# Reading a nanobody interface with a YkvA family protein

Target, a YkvA family protein from Salinibacter (possibly one domain of it): MSDYSSHFSVSRFWKKLRGGATKMGVDLAYSALVLYYALQDPNMPSWAQAKAYGALGYLIFPADAIPDWWPGGYTDDAAVIATAVAAVAMHIDDDAKRSARSKLRDWLGDDADGATLLT

Starting nanobody: QVKLEESGGGSVQAGGSLRLSCAASGHPVFVKAMGWFRQVPGKEREGVAEIFSFSGSTWYADSVRDRFTISQDNAKNTVYLQMNSLKLEDTAIYYCTLLYVSEDDPDRLYDVWGQGTQVTVSS

Folding the sequences together gives this model.
């Protein structure tokens, strides 16, 4: 198990985020969306695409959530996404950020306005 | 089919140290996290420490922070708990647990528990 990008699919991504944005937290959902929209830029270099796809694959795989009884009740998804955001920061533009916030508003309304990029 | 085997428990005087090991056997497709819980008879099982296998991120209960250290050997699917400066209240059965993905259903997150190992701290 060395490459989580193979677990990425667009349909699983939307299912996970749409169904789980409130539970995962607004900043994590926003940051995942930012990576997704940054990947739509054909000029993003292959190494940066690999990092973004790997982090998104990690976030959506497996579909099941960490059990509530797990200590602290949290997952390392935020740390993984933040690392990818930092690694590909030069390839995240304002269009990706705007698209991500607009999509998050579709699901969470005004709660999306407070979202900040994980770093 | 995934099984856990704990070792390293035993008796020690207060202030002493013990190192617990937990080795996973079987063939998980992906290990998400490993952790340690403990239970005093008659009380609820409580989380002690966890480590996420990919990121290496750790968590500790407040009662053991700075005294216990969790670490992993991903090549062997093994997690360790170094327990220093042991106190009487650390006496418990310690259970290893693992969250993993199996080939049976790769979208599902399974849990498995070890049989437990006794740690006894005396004055």
């Amino acid at each position: 198990m060395s490459d989580y990008s193979s677990h990425f699919s667009v349909s699983r991504f939307w299912k996970k985020l749409r169904g789980g944005a409130t539970k995962m937290g607004v900043d994590l959902a926003y940051s995942a969306l930012v990576l997704y929209y940054a990947l739509q830029d054909p000029n993003m270099p292959s190494w940066a695409q690999a990092k973004a796809y790997g982090a998104l694959g990690y976030l959506i795989f497996p579909a099941d959530a960490i059990p509530d009884w797990w200590p602290g009740g949290y997952t390392d998804d935020a740390a993984v996404i933040a690392t990818a955001v930092a690694a590909v920061a030069m390839h995240i533009d304002d269009d990706a950020k705007r698209s991500a916030r607009s999509k998050l508003r579709d699901w969470l309304g005004d709660d999306a306005d407070g979202a900040t990029l994980l770093t | 089919q995934v099984k856990l085997e704990e070792s390293g428990g035993g008796s020690v005087q207060a202030g002493g140290s013990l190192r617990l090991s937990c080795a996973a056997s079987g063939h998980p497709v992906f290990v998400k996290a490993m952790g340690w819980f403990r239970q005093v008879p008659g009380k609820e099982r409580e989380g002690v420490a966890e480590i996420f296998s990919f990121s290496g991120s750790t968590w500790y209960a407040d009662s053991v922070r700075d005294r216990f250290t969790i670490s992993q050997d991903n090549a062997k699917n093994t997690v360790y708990l170094q327990m220093n400066s042991l106190k009487l209240e650390d006496t418990a059965i310690y259970y290893c647990t693992l969250l993993y993905v199996s080939e049976d259903d790769p979208d599902r997150l399974y849990d498995v528990w070890g049989q437990g190992t006794q740690v006894t701290v005396s004055s």

The site spans helices and loops of the target, including aromatic F61, W69 and W70 and acidic D76 and D77. The nanobody meets it with all three CDR loops and part of its framework. Numbering is sequential along each chain, and mutations always belong to the nanobody. All structures here are models, and all binding effects are predicted from them rather than measured.

## 1. A33W and V101W

A33 in CDR1 rests against target W70, and V101 in CDR3 against target F61 and P62. What happens with tryptophan at both?

Prediction: The variant ranks far worse than the start, with no reliable binding pose. Either large ring may crowd the interface.

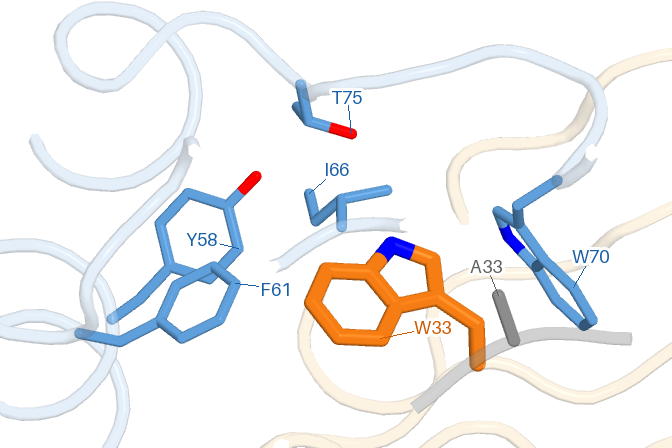
A33W near target I66 and W70, with the old side chain gray, the new one orange and target residues blue. The close-ups each come from a single predicted structure, whose polar contacts are dashed; only those that persist from model to model count as bonds in the text.

## 2. E50L and F52L

In CDR2, E50 hydrogen-bonds to target W70 and touches P71, while F52 lies against target Y74, T75 and D76. How do two leucines compare?

Prediction: They rank far worse, and the model cannot place the nanobody with confidence. Losing the polar group, the flat ring or both could be responsible.

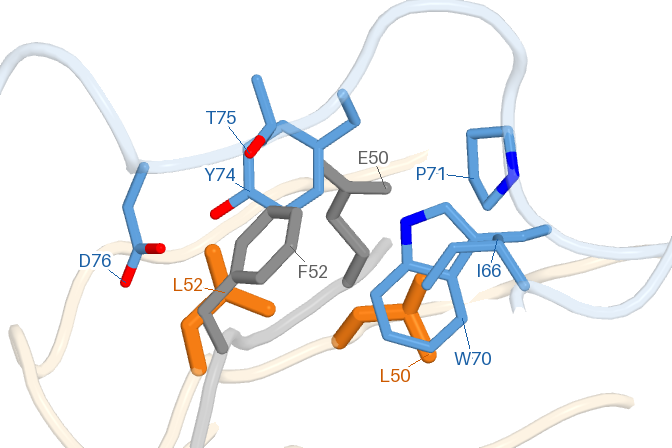
E50L and F52L near target W70, P71, T75 and D76.

## 3. K32R and E50R

K32 in CDR1 forms salt bridges with target D76 and D77, hydrogen-bonds to Y58 and touches I66. E50 hydrogen-bonds to target W70. What does arginine do at both positions?

Prediction: This pair ranks worse. R32 keeps the lysine's contacts, while R50 trades the W70 hydrogen bond for one to the target's P71 backbone. That points tentatively to the charge reversal at 50, though neither mutation is tested alone.

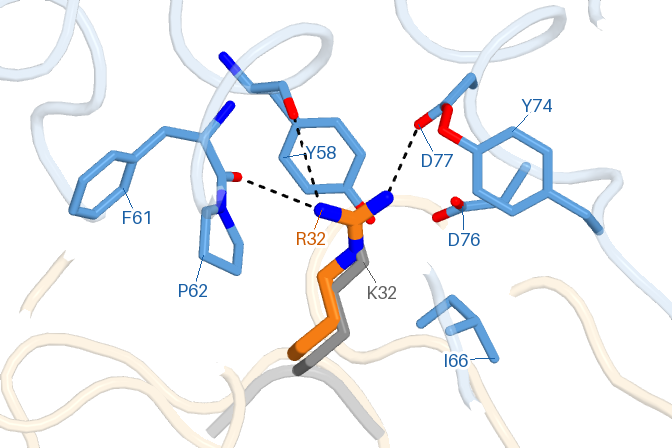
K32R near target Y58, D76 and D77.

## 4. F52L and W59L

F52 meets target Y74, T75 and D76, and its CDR2 neighbor W59 covers target P71 and Y74. What follows when both become leucine?

Prediction: The ranking is far worse, and no dependable pose emerges. Leucine is hydrophobic too, but may lack the broad face these contacts need.

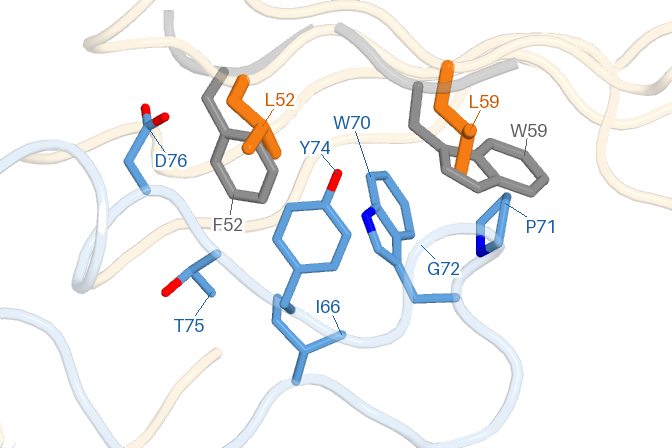
F52L and W59L near target P71, Y74, T75 and D76.

## 5. R108L

R108 in CDR3 only grazes target P62 and D64. How does leucine fare here?

Prediction: It ranks worse, leaving the start as the best design so far. L108 makes no lasting target contact, and nanobody K32 stops packing against target Y58. The arginine's charge may have helped near acidic D64.

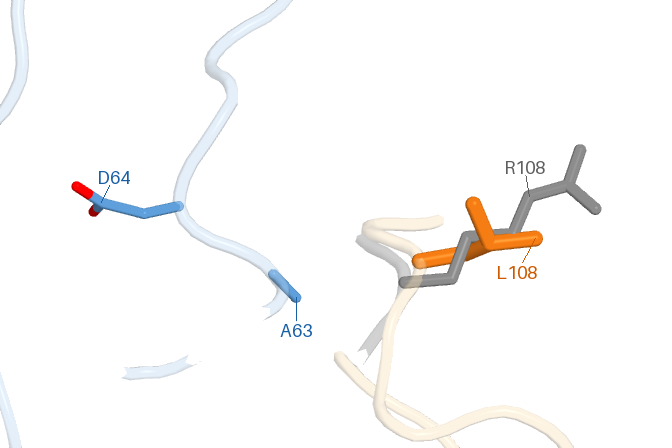
R108L near target A63 and D64.

## 6. T58L and L99F

Nanobody T58 in CDR2 brushes target Y74, and L99 in CDR3 sits against target P67, W69 and W70. What comes of enlarging both?

Prediction: The variant ranks better and becomes the best design so far, so both mutations carry forward. F99 contacts target W69 and W70, while L58 only skims T75. Nanobody F52 shifts from target Y74 to W70, and F54 and S55 gain backbone hydrogen bonds to target D76. Nanobody K32 and E50 lose touch with target I66 and P71, respectively. Aromatic packing by F99 is a plausible cause, but its effect is not isolated.

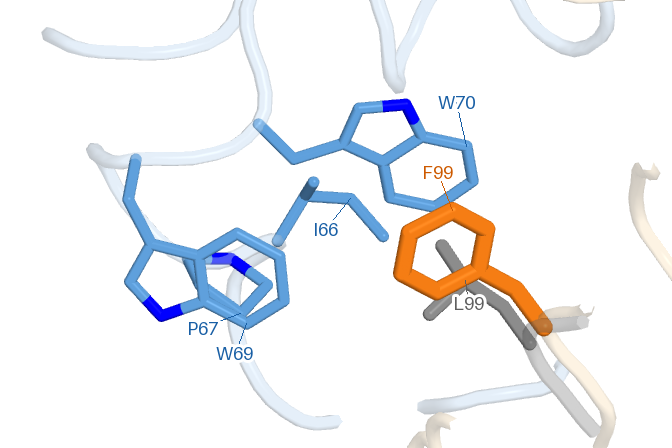
L99F near target P67, W69 and W70.

## 7. S57K and L109I

S57 in CDR2 lightly touches target T75, D76 and A79, and L109 in CDR3 nestles against target P62, P67 and W70. What do lysine and isoleucine bring?

Prediction: Together they rank far worse than the best design so far, with no convincing pose. Lysine may be too long, or isoleucine's branching near the backbone may spoil the fit.

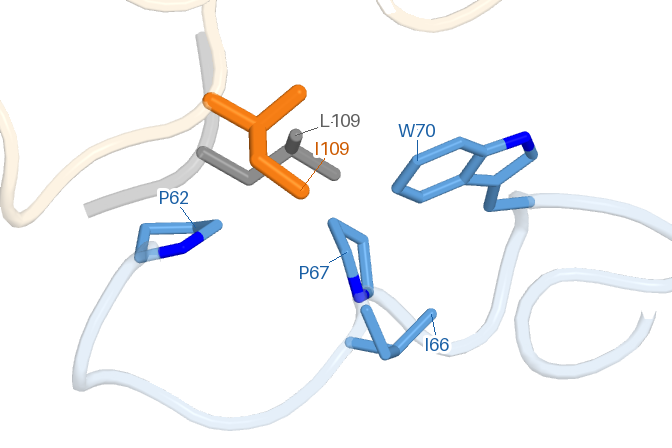
L109I near target P62, P67 and W70.

## 8. A33F and E50I

Nanobody A33 and E50 both touch target W70. How does it respond to phenylalanine and isoleucine beside it?

Prediction: The design ranks far worse, its placement uncertain. As with A33W, there may be little room at 33, though both results involve a second mutation.

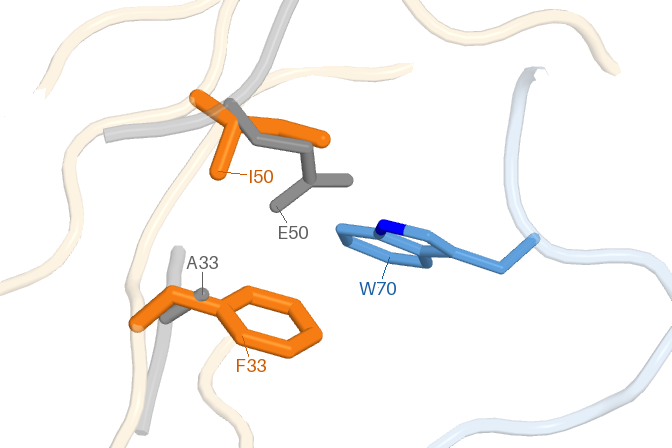
A33F and E50I beside target W70.

## 9. F99D and D107K

F99 contacts target W69 and W70. D107 in CDR3 forms salt bridges with target R12 and K15 and pairs its backbone with A63 and D64, although D64 shares its charge. What happens with aspartate at 99 and lysine at 107?

Prediction: A far worse ranking follows, without a trustworthy pose. Either a charge against the tryptophans or a lysine facing positive residues could explain it.

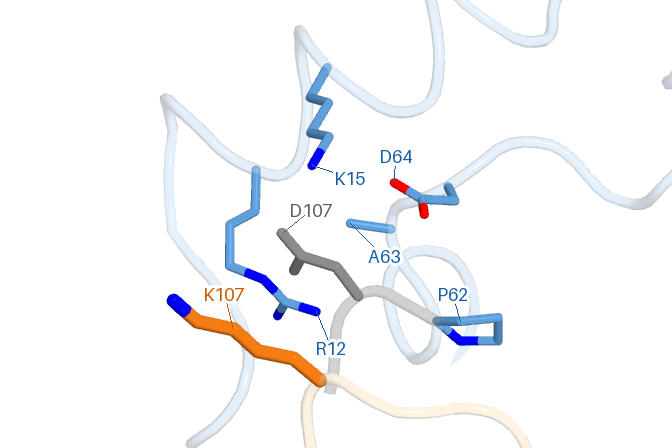
D107K, laid onto the earlier design's pose, near target R12, K15 and D64.

## 10. F52L and S53D

F52 now lies against target W70, G73, T75 and D76, and S53 beside it just reaches target D76. How do leucine and aspartate compare?

Prediction: This variant ranks far worse and finds no secure pose. Besides the loss of the ring, D53 may repel target D76.

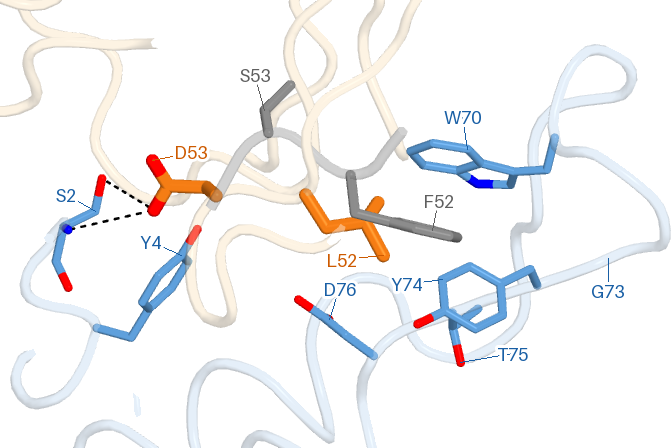
F52L and S53D near target W70, T75 and D76.

## 11. F52W

What if the only change is a larger ring at F52, against target W70, G73, T75 and D76?

Prediction: Tryptophan ranks far worse, and the pose becomes unreliable. Being aromatic is apparently not enough, since the space may suit only phenylalanine's size and shape.

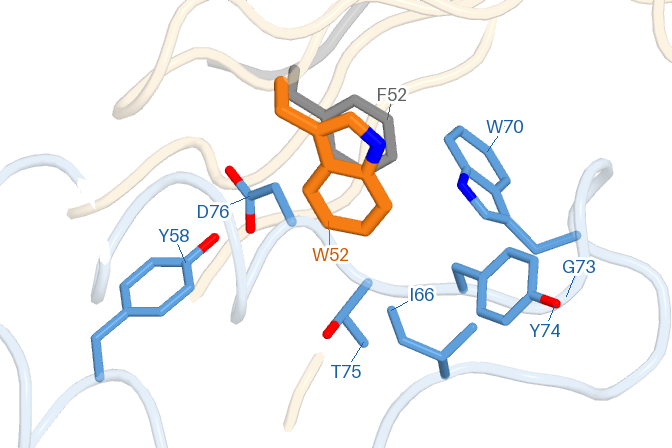
F52W near target W70, G73, T75 and D76.

## 12. V101M

V101 touches target F61 and P62. What does a longer, unbranched methionine do?

Prediction: It ranks better, and V101M joins the best design so far. M101 keeps the same partners. Nanobody K32 gains contact with target W70, while F54 and S55 lose their backbone hydrogen bonds to target D76. The contacts alone do not explain the gain, but methionine may mold to this patch better than short valine or rigid tryptophan.

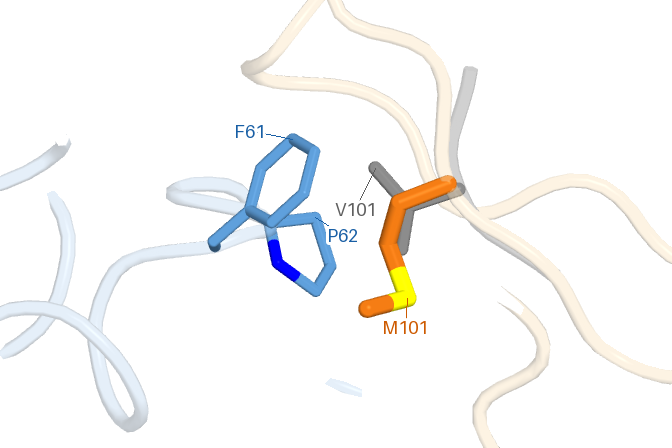
V101M beside target F61 and P62.

## 13. K32G

K32 now lies along target W70 and still forms salt bridges with D76 and D77. What happens without its side chain?

Prediction: Glycine ranks far worse than the best design so far, yielding no credible pose. The lysine's charge pairing and packing probably anchor CDR1, and glycine may also loosen the loop.

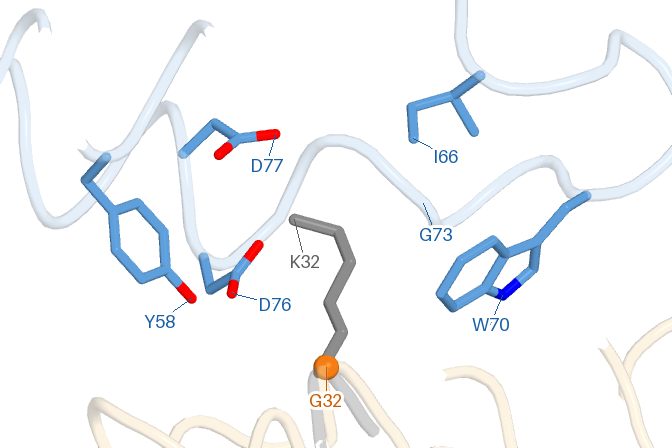
K32G, laid onto the earlier design's pose, near target W70, D76 and D77.

## 14. F52L and D107L

F52 sits against target W70, G73, T75 and D76, while D107 pairs with target R12 and K15. How does leucine at both fare?

Prediction: The pair ranks far worse, with the pose in doubt. L107 cannot form salt bridges, but every variant containing F52L does this poorly, so the cost at 107 is unclear.

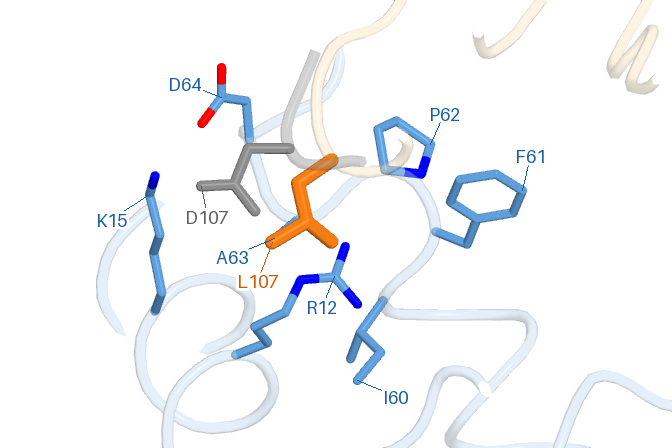
D107L, laid onto the earlier design's pose, near target R12, K15 and A63.

## 15. F52D

What does a small acid do in place of F52, among target W70, G73, T75 and D76?

Prediction: Aspartate ranks far worse and gives no well-defined pose. It removes the ring and probably puts negative charge near target D76. With the leucine and tryptophan results, this suggests a space closely matched to phenylalanine.

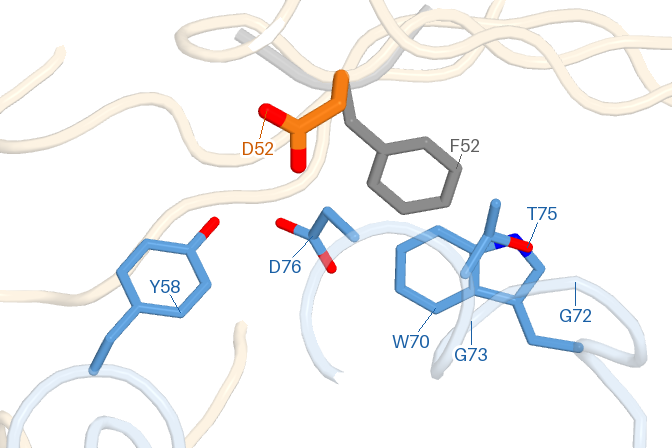
F52D, laid onto the earlier design's pose, near target W70, T75 and D76.

## What this target wants

The best design overall is variant 12, carrying T58L, L99F and V101M. It ranks far better than the start, and its predicted interface is moderately confident.

Final nanobody: QVKLEESGGGSVQAGGSLRLSCAASGHPVFVKAMGWFRQVPGKEREGVAEIFSFSGSLWYADSVRDRFTISQDNAKNTVYLQMNSLKLEDTAIYYCTLFYMSEDDPDRLYDVWGQGTQVTVSS

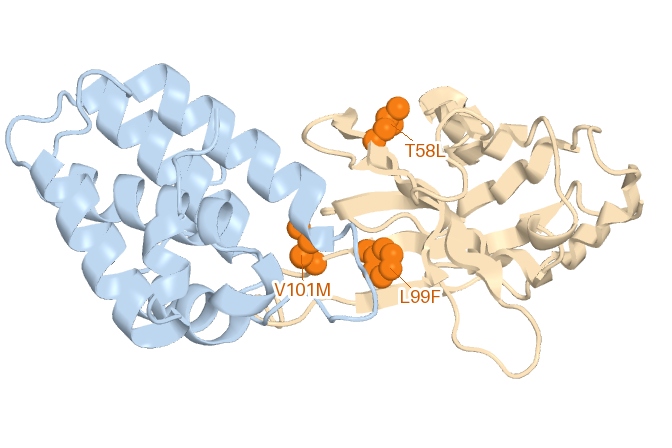
The final complex, with the target pale blue, the nanobody pale orange and the side chains that differ from the start as orange spheres.

The predictions favor a close fit around target W69 and W70, with phenylalanine at nanobody position 52 and probably at 99, supported by framework F37 and W113. They favor flexible methionine at 101 against target F61 and P62, and lysine at 32 for target D76 and D77. Nanobody F30 and F54 add aromatic contacts around target Y4.

They also favor keeping nanobody R108 and, less certainly because these change only in pairs, small A33, acidic E50, aromatic W59, L109, and D107 facing target R12 and K15. The changes to avoid are resizing F52, removing the K32 side chain and, more tentatively, adding bulk at 33 or placing like charges face to face.